Researcher: The target is an Arc family DNA-binding protein from Acinetobacter: MSNNGGNLTIQYNLRWSEEMRDRIAAAAKENTRSMNQEIIARLEESFNNDISDSTLDAVISSFLFGLISKYESQKKAHLALIPKAELYNDENAIKLFTKEAERCDMLVSEIQDILRSFKSSIDSSI

The starting nanobody, numbered sequentially along its chain, is: QVQLVESGGGSAQPGGSLRLSCAVSGSTDSIIEMGWFRQAPGKQRELVARINAVFGRINYADSVKGRFTISRDNGWNTVYLQSNSLKPEDSAVYYCNVNKYDSELGRPVDYWGQGTQVTVSS

The predicted pose of the binder on its target:
């Protein structure tokens, strides 16, 4: 759809709140275009720009798997320090790195429980 | 790493039905979404249906709503597309898609099948 405020031939009277008028006017000024151009652009955008629940679902899912990956990487890093601590017979360091690795496991387990709770509510539309 | 194998494509008459299947081999842990896309000659690949593996939300393209149904088994080892009331405009190569978090790359990665042809005679 090609739109220009001066080329539009269909007119429809629109009633709106003073707050909505002010919000659109501010946006039109920021974008250096008329009120009519701003409205048409936003209507066109709403037909094409779809921030849906499914898009948000994918972002949240990726974030949760990313946290799991982060804590698994941190666990690996702590475990990698244990052989050196053993070489120096540093019992306190061994305990610390073991405890930190266990904490990472607990965090991963908690995130996996969250994921499983969502999966238990999944609609299986066979 | 996963591999995807589609099956169930073929020819149908208008108003007919086909059931597409996609077998997923490899680890299904960290699957974010599974779905079906299609591509007709001279057109871009378009979403047909998808399901989020974490939240269970299903989305259909407007052109197939009420006619197509996506489903999966409990282990996410197979995803299905039941395609009813087929029309000539549904003719396309149908691709299975899996979006999975890759811990080595630190980001989601898309996997695609080789595609299966669906032809609806006019």
């Amino acid at each position: 759809m090609s739109n220009n405020g001066g080329n539009l031939t269909i007119q429809y009277n629109l009633r709106w709140s003073e707050e909505m008028r002010d919000r659109i006017a501010a946006a039109a000024k920021e974008n250096t275009r008329s009120m009519n151009q701003e409205i048409i652009a936003r209507l066109e955008e709403s037909f094409n720009n779809d921030i849906s629940d499914s898009t948000l679902d994918a972002v949240i899912s990726s974030f949760l798997f990313g946290l799991i990956s982060k804590y698994e990487s941190q666990k690996k890093a702590h475990l990698a320090l244990i052989p050196k601590a053993e070489l120096y017979n540093d019992e306190n360091a061994i305990k610390l790195f073991t405890k930190e690795a266990e904490r990472c496991d607990m965090l991963v387990s908690e995130i996996q429980d969250i994921l499983r709770s969502f999966k238990s509510s999944i609609d299986s539309s066979i | 790493q996963v591999q995807l194998v589609e099956s169930g494509g073929g020819s149908a008459q208008p108003g007919g039905s086909l059931r597409l299947s996609c077998a997923v081999s490899g680890s299904t842990d960290s699957i974010i979404e599974m779905g079906w896309f299609r591509q007709a000659p001279g057109k871009q690949r378009e979403l047909v249906a998808r399901i989020n593996a974490v939240f269970g939300r299903i989305n259909y393209a407007d052109s197939v709503k009420g006619r197509f149904t996506i489903s999966r088994d409990n282990g996410w080892n197979t995803v299905y597309l039941q395609s009813n009331s087929l029309k000539p405009e549904d003719s396309a190569v149908y691709y299975c898609n899996v979006n999975k978090y890759d811990s080595e790359l630190g980001r989601p990665v898309d996997y695609w099948g080789q595609g299966t042809q669906v032809t609806v005679s006019s």

Modeller: All structures and outcomes here are computed, with binding judged from predicted interfaces rather than measured.

Researcher: What happens with Ala53 to Asp and Arg57 to Tyr, both in the binder's CDR2?

Modeller: Predicted affinity decreases sharply, and the variant has no reliable pose. Ala53 only grazes the target, but Arg57 forms salt bridges with target Asp53 and Asp57. Removing that positive charge while adding an acid nearby plausibly suits this acidic patch poorly.

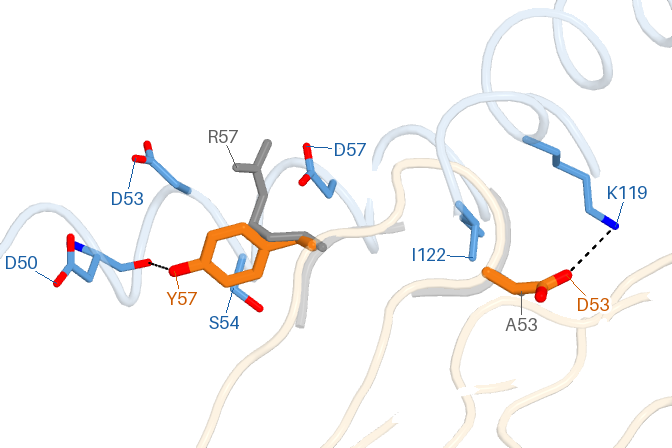
Arg57 to Tyr and Ala53 to Asp near target Asp53, Asp57 and Lys119, with old side chains gray, new ones orange and target residues blue. Here and below, any dashes link polar atoms that lie close in one sampled model; the text follows the consensus of the predictions, so the two can differ.

Researcher: And Ser30 to Lys, in CDR1?

Modeller: That is predicted to be beneficial and becomes the baseline. Serine touches only target Phe65. The longer lysine keeps that contact, lies against Ser69 and reaches Glu72 for a salt bridge, which probably explains the gain. Binder Ser103 also picks up a hydrogen bond to target Ser69.

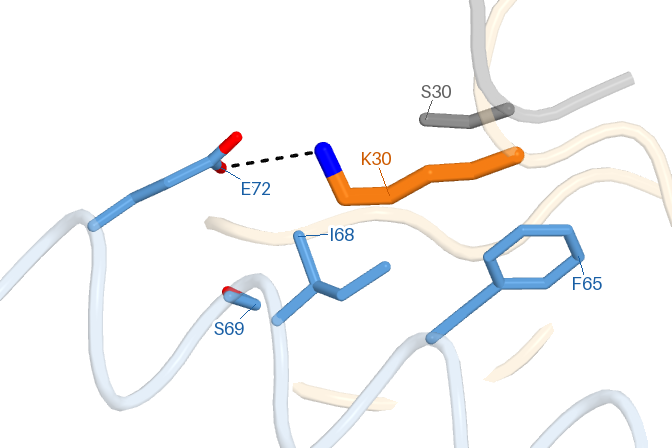
Ser30 to Lys beside target Phe65, Ser69 and Glu72.

Researcher: How about Val54 to Gln in CDR2, with Tyr101 to Leu in CDR3?

Modeller: The pair comes out far behind in the prediction, with no dependable placement. Val54 sits against target Ser61, Phe65, Leu115 and Phe118, a largely hydrophobic patch unlikely to welcome an amide. Leucine removes the ring that covers target Phe65 and Gly66. Either could be responsible.

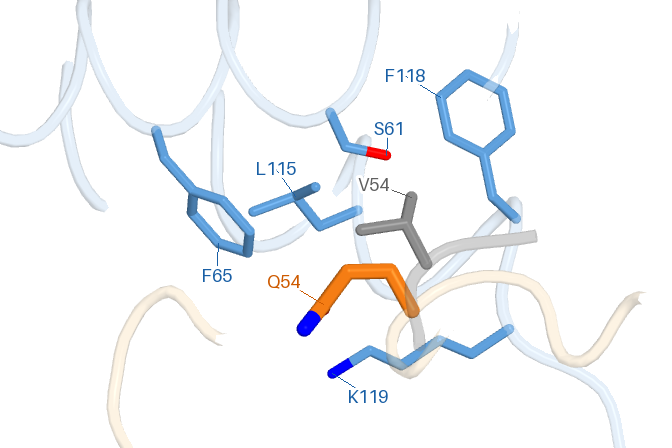
Val54 to Gln, laid onto the earlier pose, near target Phe65, Leu115 and Phe118.

Researcher: What about Ile32 to Val in CDR1, with Val54 to Ile?

Modeller: This variant is inferior by the score. The shorter Val32 keeps target Ala58 and Phe65 but loses Ser61 and Ser62, while Ile54 has the same partners as valine. Thinner packing at binder position 32 may be the cost, though neither replacement is isolated.

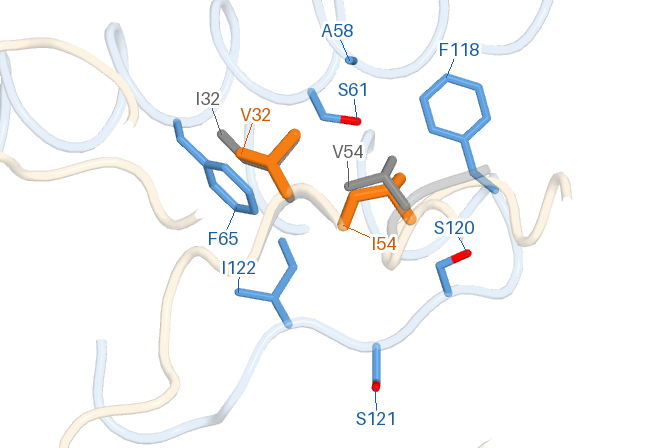
Val54 to Ile and Ile32 to Val near target Ala58, Phe65 and Phe118, with the old binder laid onto the new pose.

Researcher: Next, Arg50 to Lys in CDR2 and Ser103 to Asp in CDR3?

Modeller: Predicted affinity increases, and both enter the baseline. Lys50 retains arginine's hydrogen bond to target Ser54, and Asp103 retains serine's to Ser69. However, binder Asp103 and Asp29 now lie near the like-charged target Glu72, and binder Asn52 loses its bond to target Ser61. The contacts don't explain the gain.

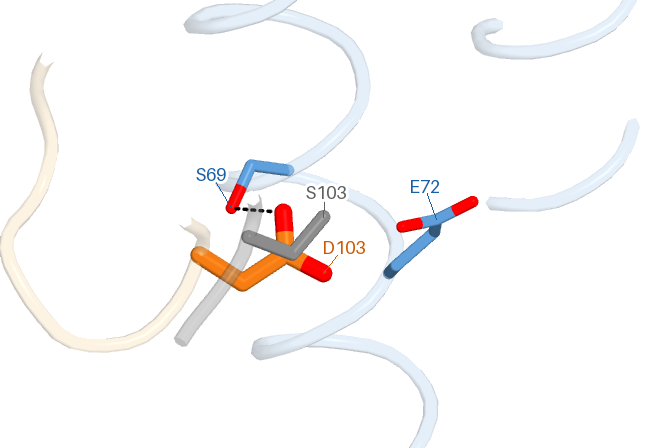
Ser103 to Asp beside target Ser69 and Glu72.

Researcher: How do Lys30 to Phe and Lys50 to Gln fare?

Modeller: Together they are predicted to be deleterious. Phe30 still lies against target Phe65 and Ile68 but gives up Ser69 and the Glu72 salt bridge. Gln50 loses the bond to target Ser54 and finds no lasting partner. Both replacements remove positive charge, which probably matters against this acidic surface.

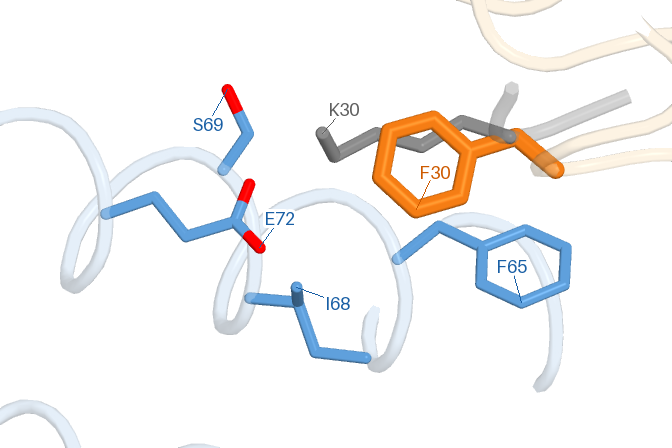
Lys30 to Phe beside target Phe65, Ile68 and Glu72.

Researcher: And Lys50 to Arg, with Pro108 to Phe in CDR3?

Modeller: That is far inferior by the score, and no trustworthy pose emerges. Arg50 bonds to target Ser54 in earlier designs, so suspicion falls on Phe108. Proline scarcely brushes target Ser62, but its rigidity may shape the loop, which a bulky replacement could disturb.

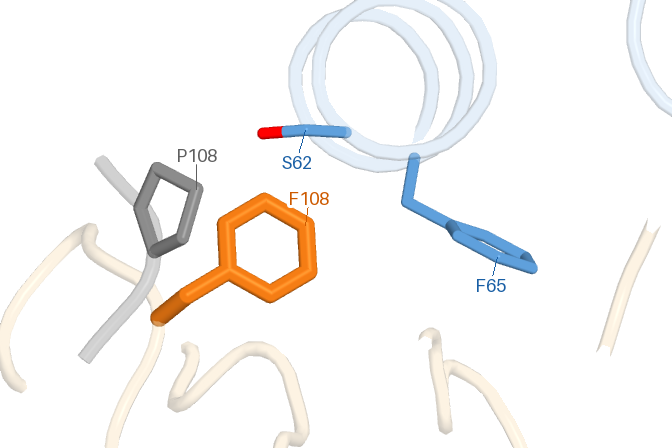
Pro108 to Phe near target Ser62 and Phe65.

Researcher: What about Phe55 to Lys in CDR2, with Tyr101 to Leu?

Modeller: Predicted affinity decreases greatly, leaving the pose uncertain. In the baseline, Phe55 rests on target Asp57, Ile60 and Phe118, and Tyr101 on Phe65, Gly66 and Ser69. Losing both rings probably strips away too much flat, nonpolar packing.

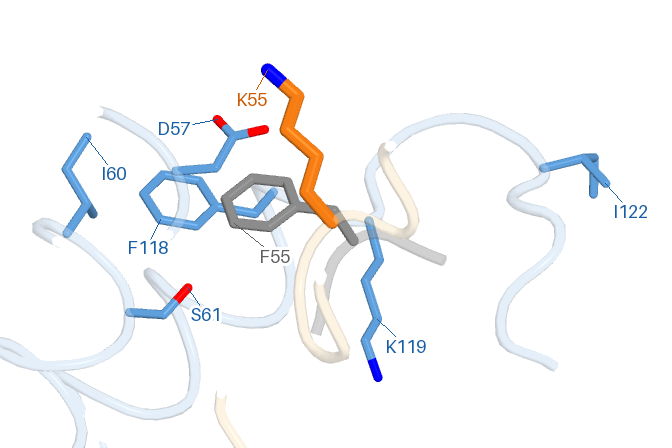
Phe55 to Lys near target Asp57, Ile60 and Phe118.

Researcher: And Phe55 to Thr, with Tyr101 to Phe?

Modeller: The variant comes out behind in the prediction, and its pose shifts. Phe101 keeps all of tyrosine's partners. The small Thr55 gains a hydrogen bond to target Asp57 but loses Ile60 and Phe118, suggesting that the bond cannot make up for the hydrophobic contact.

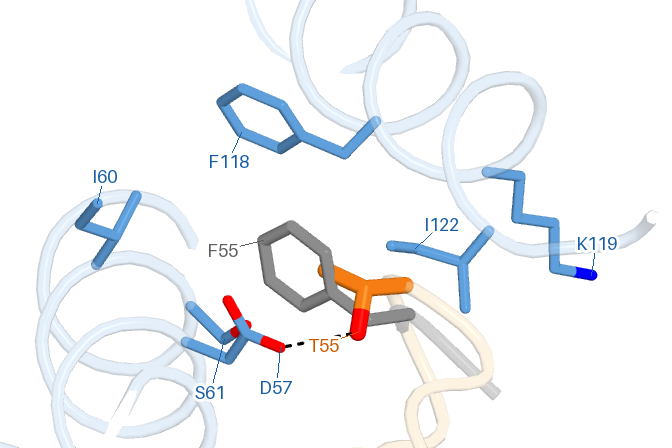
Phe55 to Thr near target Asp57, Ile60 and Phe118.

Researcher: What does Asp103 to Glu do alone?

Modeller: It is predicted to be deleterious. The longer acid loses the hydrogen bond to target Ser69 while staying near Glu72. Serine and aspartate both make that bond, so a short side chain seems to fit best.

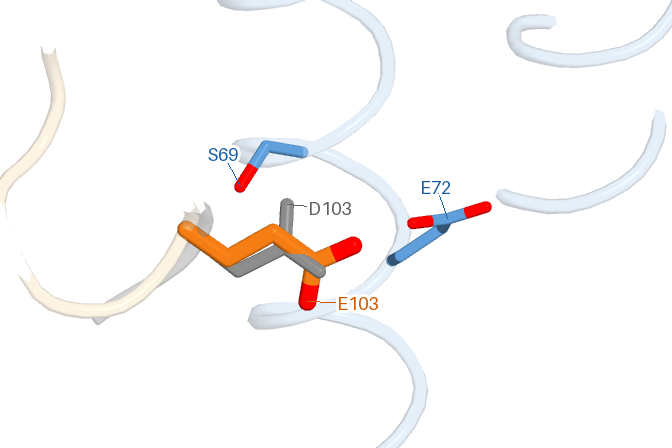
Asp103 to Glu beside target Ser69 and Glu72.

Researcher: How about Ile32 to Phe and Tyr101 to His?

Modeller: Predicted affinity decreases. Phe32 touches the same target residues as isoleucine, and the smaller, more polar His101 keeps Phe65 and Gly66 but loses Ser69. That loss, or crowding by Phe32, may outweigh the hydrogen bonds binder Asn52 gains to target Ser61 and the Asp57 backbone.

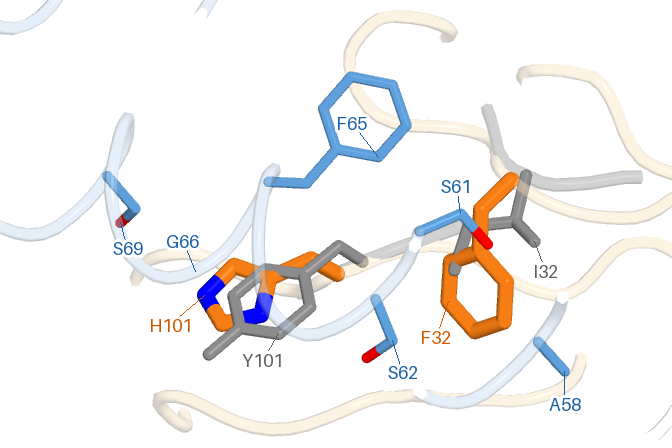
Ile32 to Phe and Tyr101 to His near target Ser62, Phe65 and Ser69.

Researcher: And Asn59 to Leu in CDR2, with Tyr101 to Phe?

Modeller: This is superior by the score, and both are carried forward. Asn59 barely reaches target Ser54, whereas leucine lies against both Ser54 and Asp50. Phe101 preserves the ring's contacts, so the hydroxyl looks dispensable. Binder Asn52 also regains its bond to target Ser61. Added packing may help, but the credit cannot be divided.

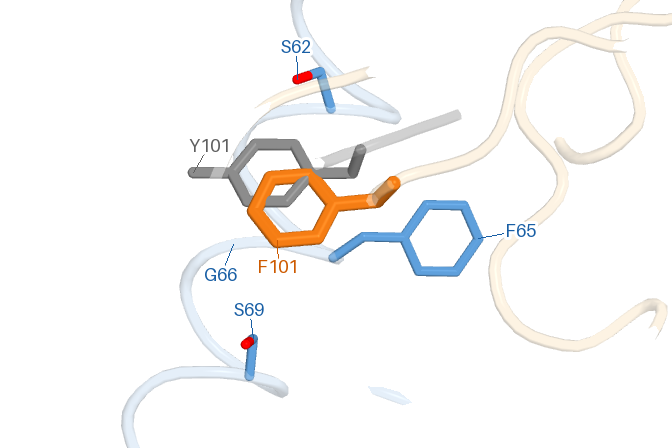
Tyr101 to Phe beside target Phe65, Gly66 and Ser69.

Researcher: What happens with Phe55 to Met and Arg57 to Phe?

Modeller: They come out far behind in the prediction. Met55 keeps the old ring's partners. Phe57 lies against target Asp50, Asp53 and Ser54 but cannot form arginine's salt bridges, the likeliest cost. Binder Lys30 also slips off target Ile68 and Ser69.

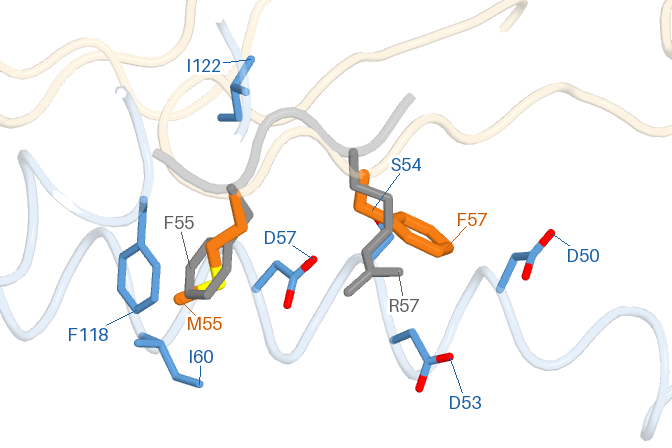
Phe55 to Met and Arg57 to Phe near target Asp53, Asp57 and Phe118.

Researcher: And Glu33 to Arg in CDR1, with Phe55 to Arg?

Modeller: That is predicted to be strongly deleterious. Glu33 only skims target Ser54 and Ala58, and Arg33 makes no stable contact. Arg55 gains a salt bridge to target Asp57 and still touches Phe118, but loses Ile60, while binder Asn52 loses its bond to target Ser61. Extra positive charge apparently does not help everywhere.

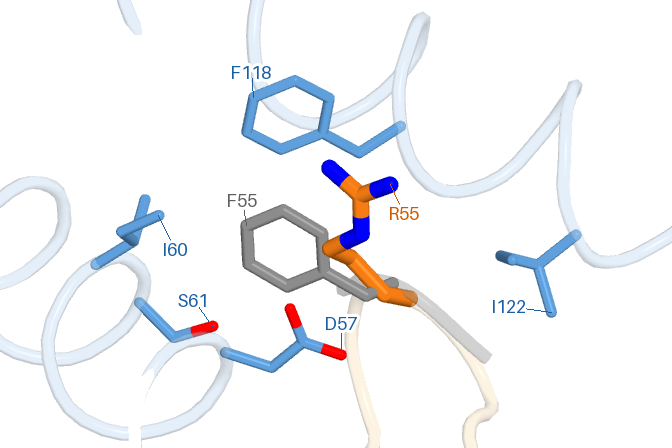
Phe55 to Arg near target Asp57, Ile60 and Phe118.

Researcher: What about Phe55 to Lys with Arg57 to Phe?

Modeller: Predicted affinity decreases steeply, with no convincing pose. The variant puts a charge where Phe55 meets target Ile60 and Phe118, and a ring where Arg57 pairs with the target's aspartates. Both sites probably get mismatched chemistry.

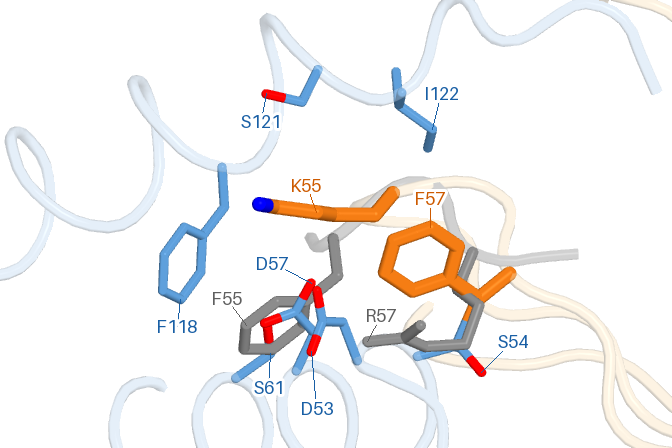
Phe55 to Lys and Arg57 to Phe near target Asp53, Asp57 and Phe118.

Researcher: Which design is best overall?

Modeller: The one combining Ser30 to Lys, Arg50 to Lys, Asn59 to Leu, Tyr101 to Phe and Ser103 to Asp. It comes out far ahead of the start in the prediction, with moderate confidence in its interface.

Its sequence is: QVQLVESGGGSAQPGGSLRLSCAVSGSTDKIIEMGWFRQAPGKQRELVAKINAVFGRILYADSVKGRFTISRDNGWNTVYLQSNSLKPEDSAVYYCNVNKFDDELGRPVDYWGQGTQVTVSS

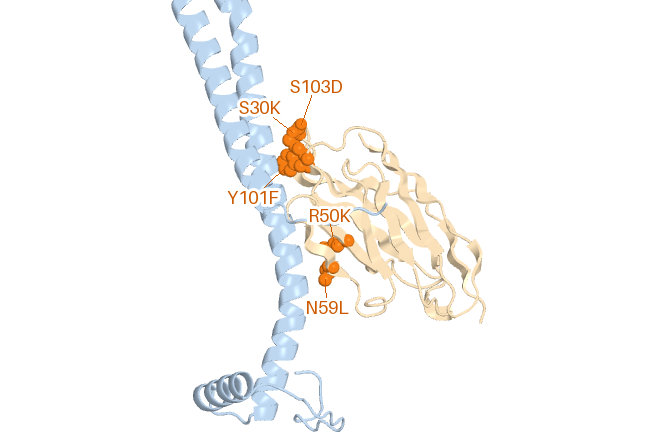
The final complex, with the target pale blue, the binder pale orange and side chains that differ from the start as orange spheres.

Researcher: So what does this target want from a binder?

Modeller: The predictions favor a hydrophobic centre flanked by positive charges on the target's helical face. Binder Ile32, Val54, Phe55 and a phenylalanine or tyrosine at 101 cover the surface around target Ile60, Phe65, Leu115 and Phe118. On one side, binder Arg57 pairs with target Asp53 and Asp57, with binder Leu59 packing alongside. On the other, binder Lys30 reaches target Glu72. Binder Lys50, Asn52 and a short Asp103 supply hydrogen bonds to target Ser54, Ser61 and Ser69.

Although most evidence comes from paired replacements, the predictions argue against polar or charged side chains at binder positions 54 and 55, rings in place of Lys30 or Arg57, leucine or histidine at 101, a longer acid at 103 and bulk in place of Pro108.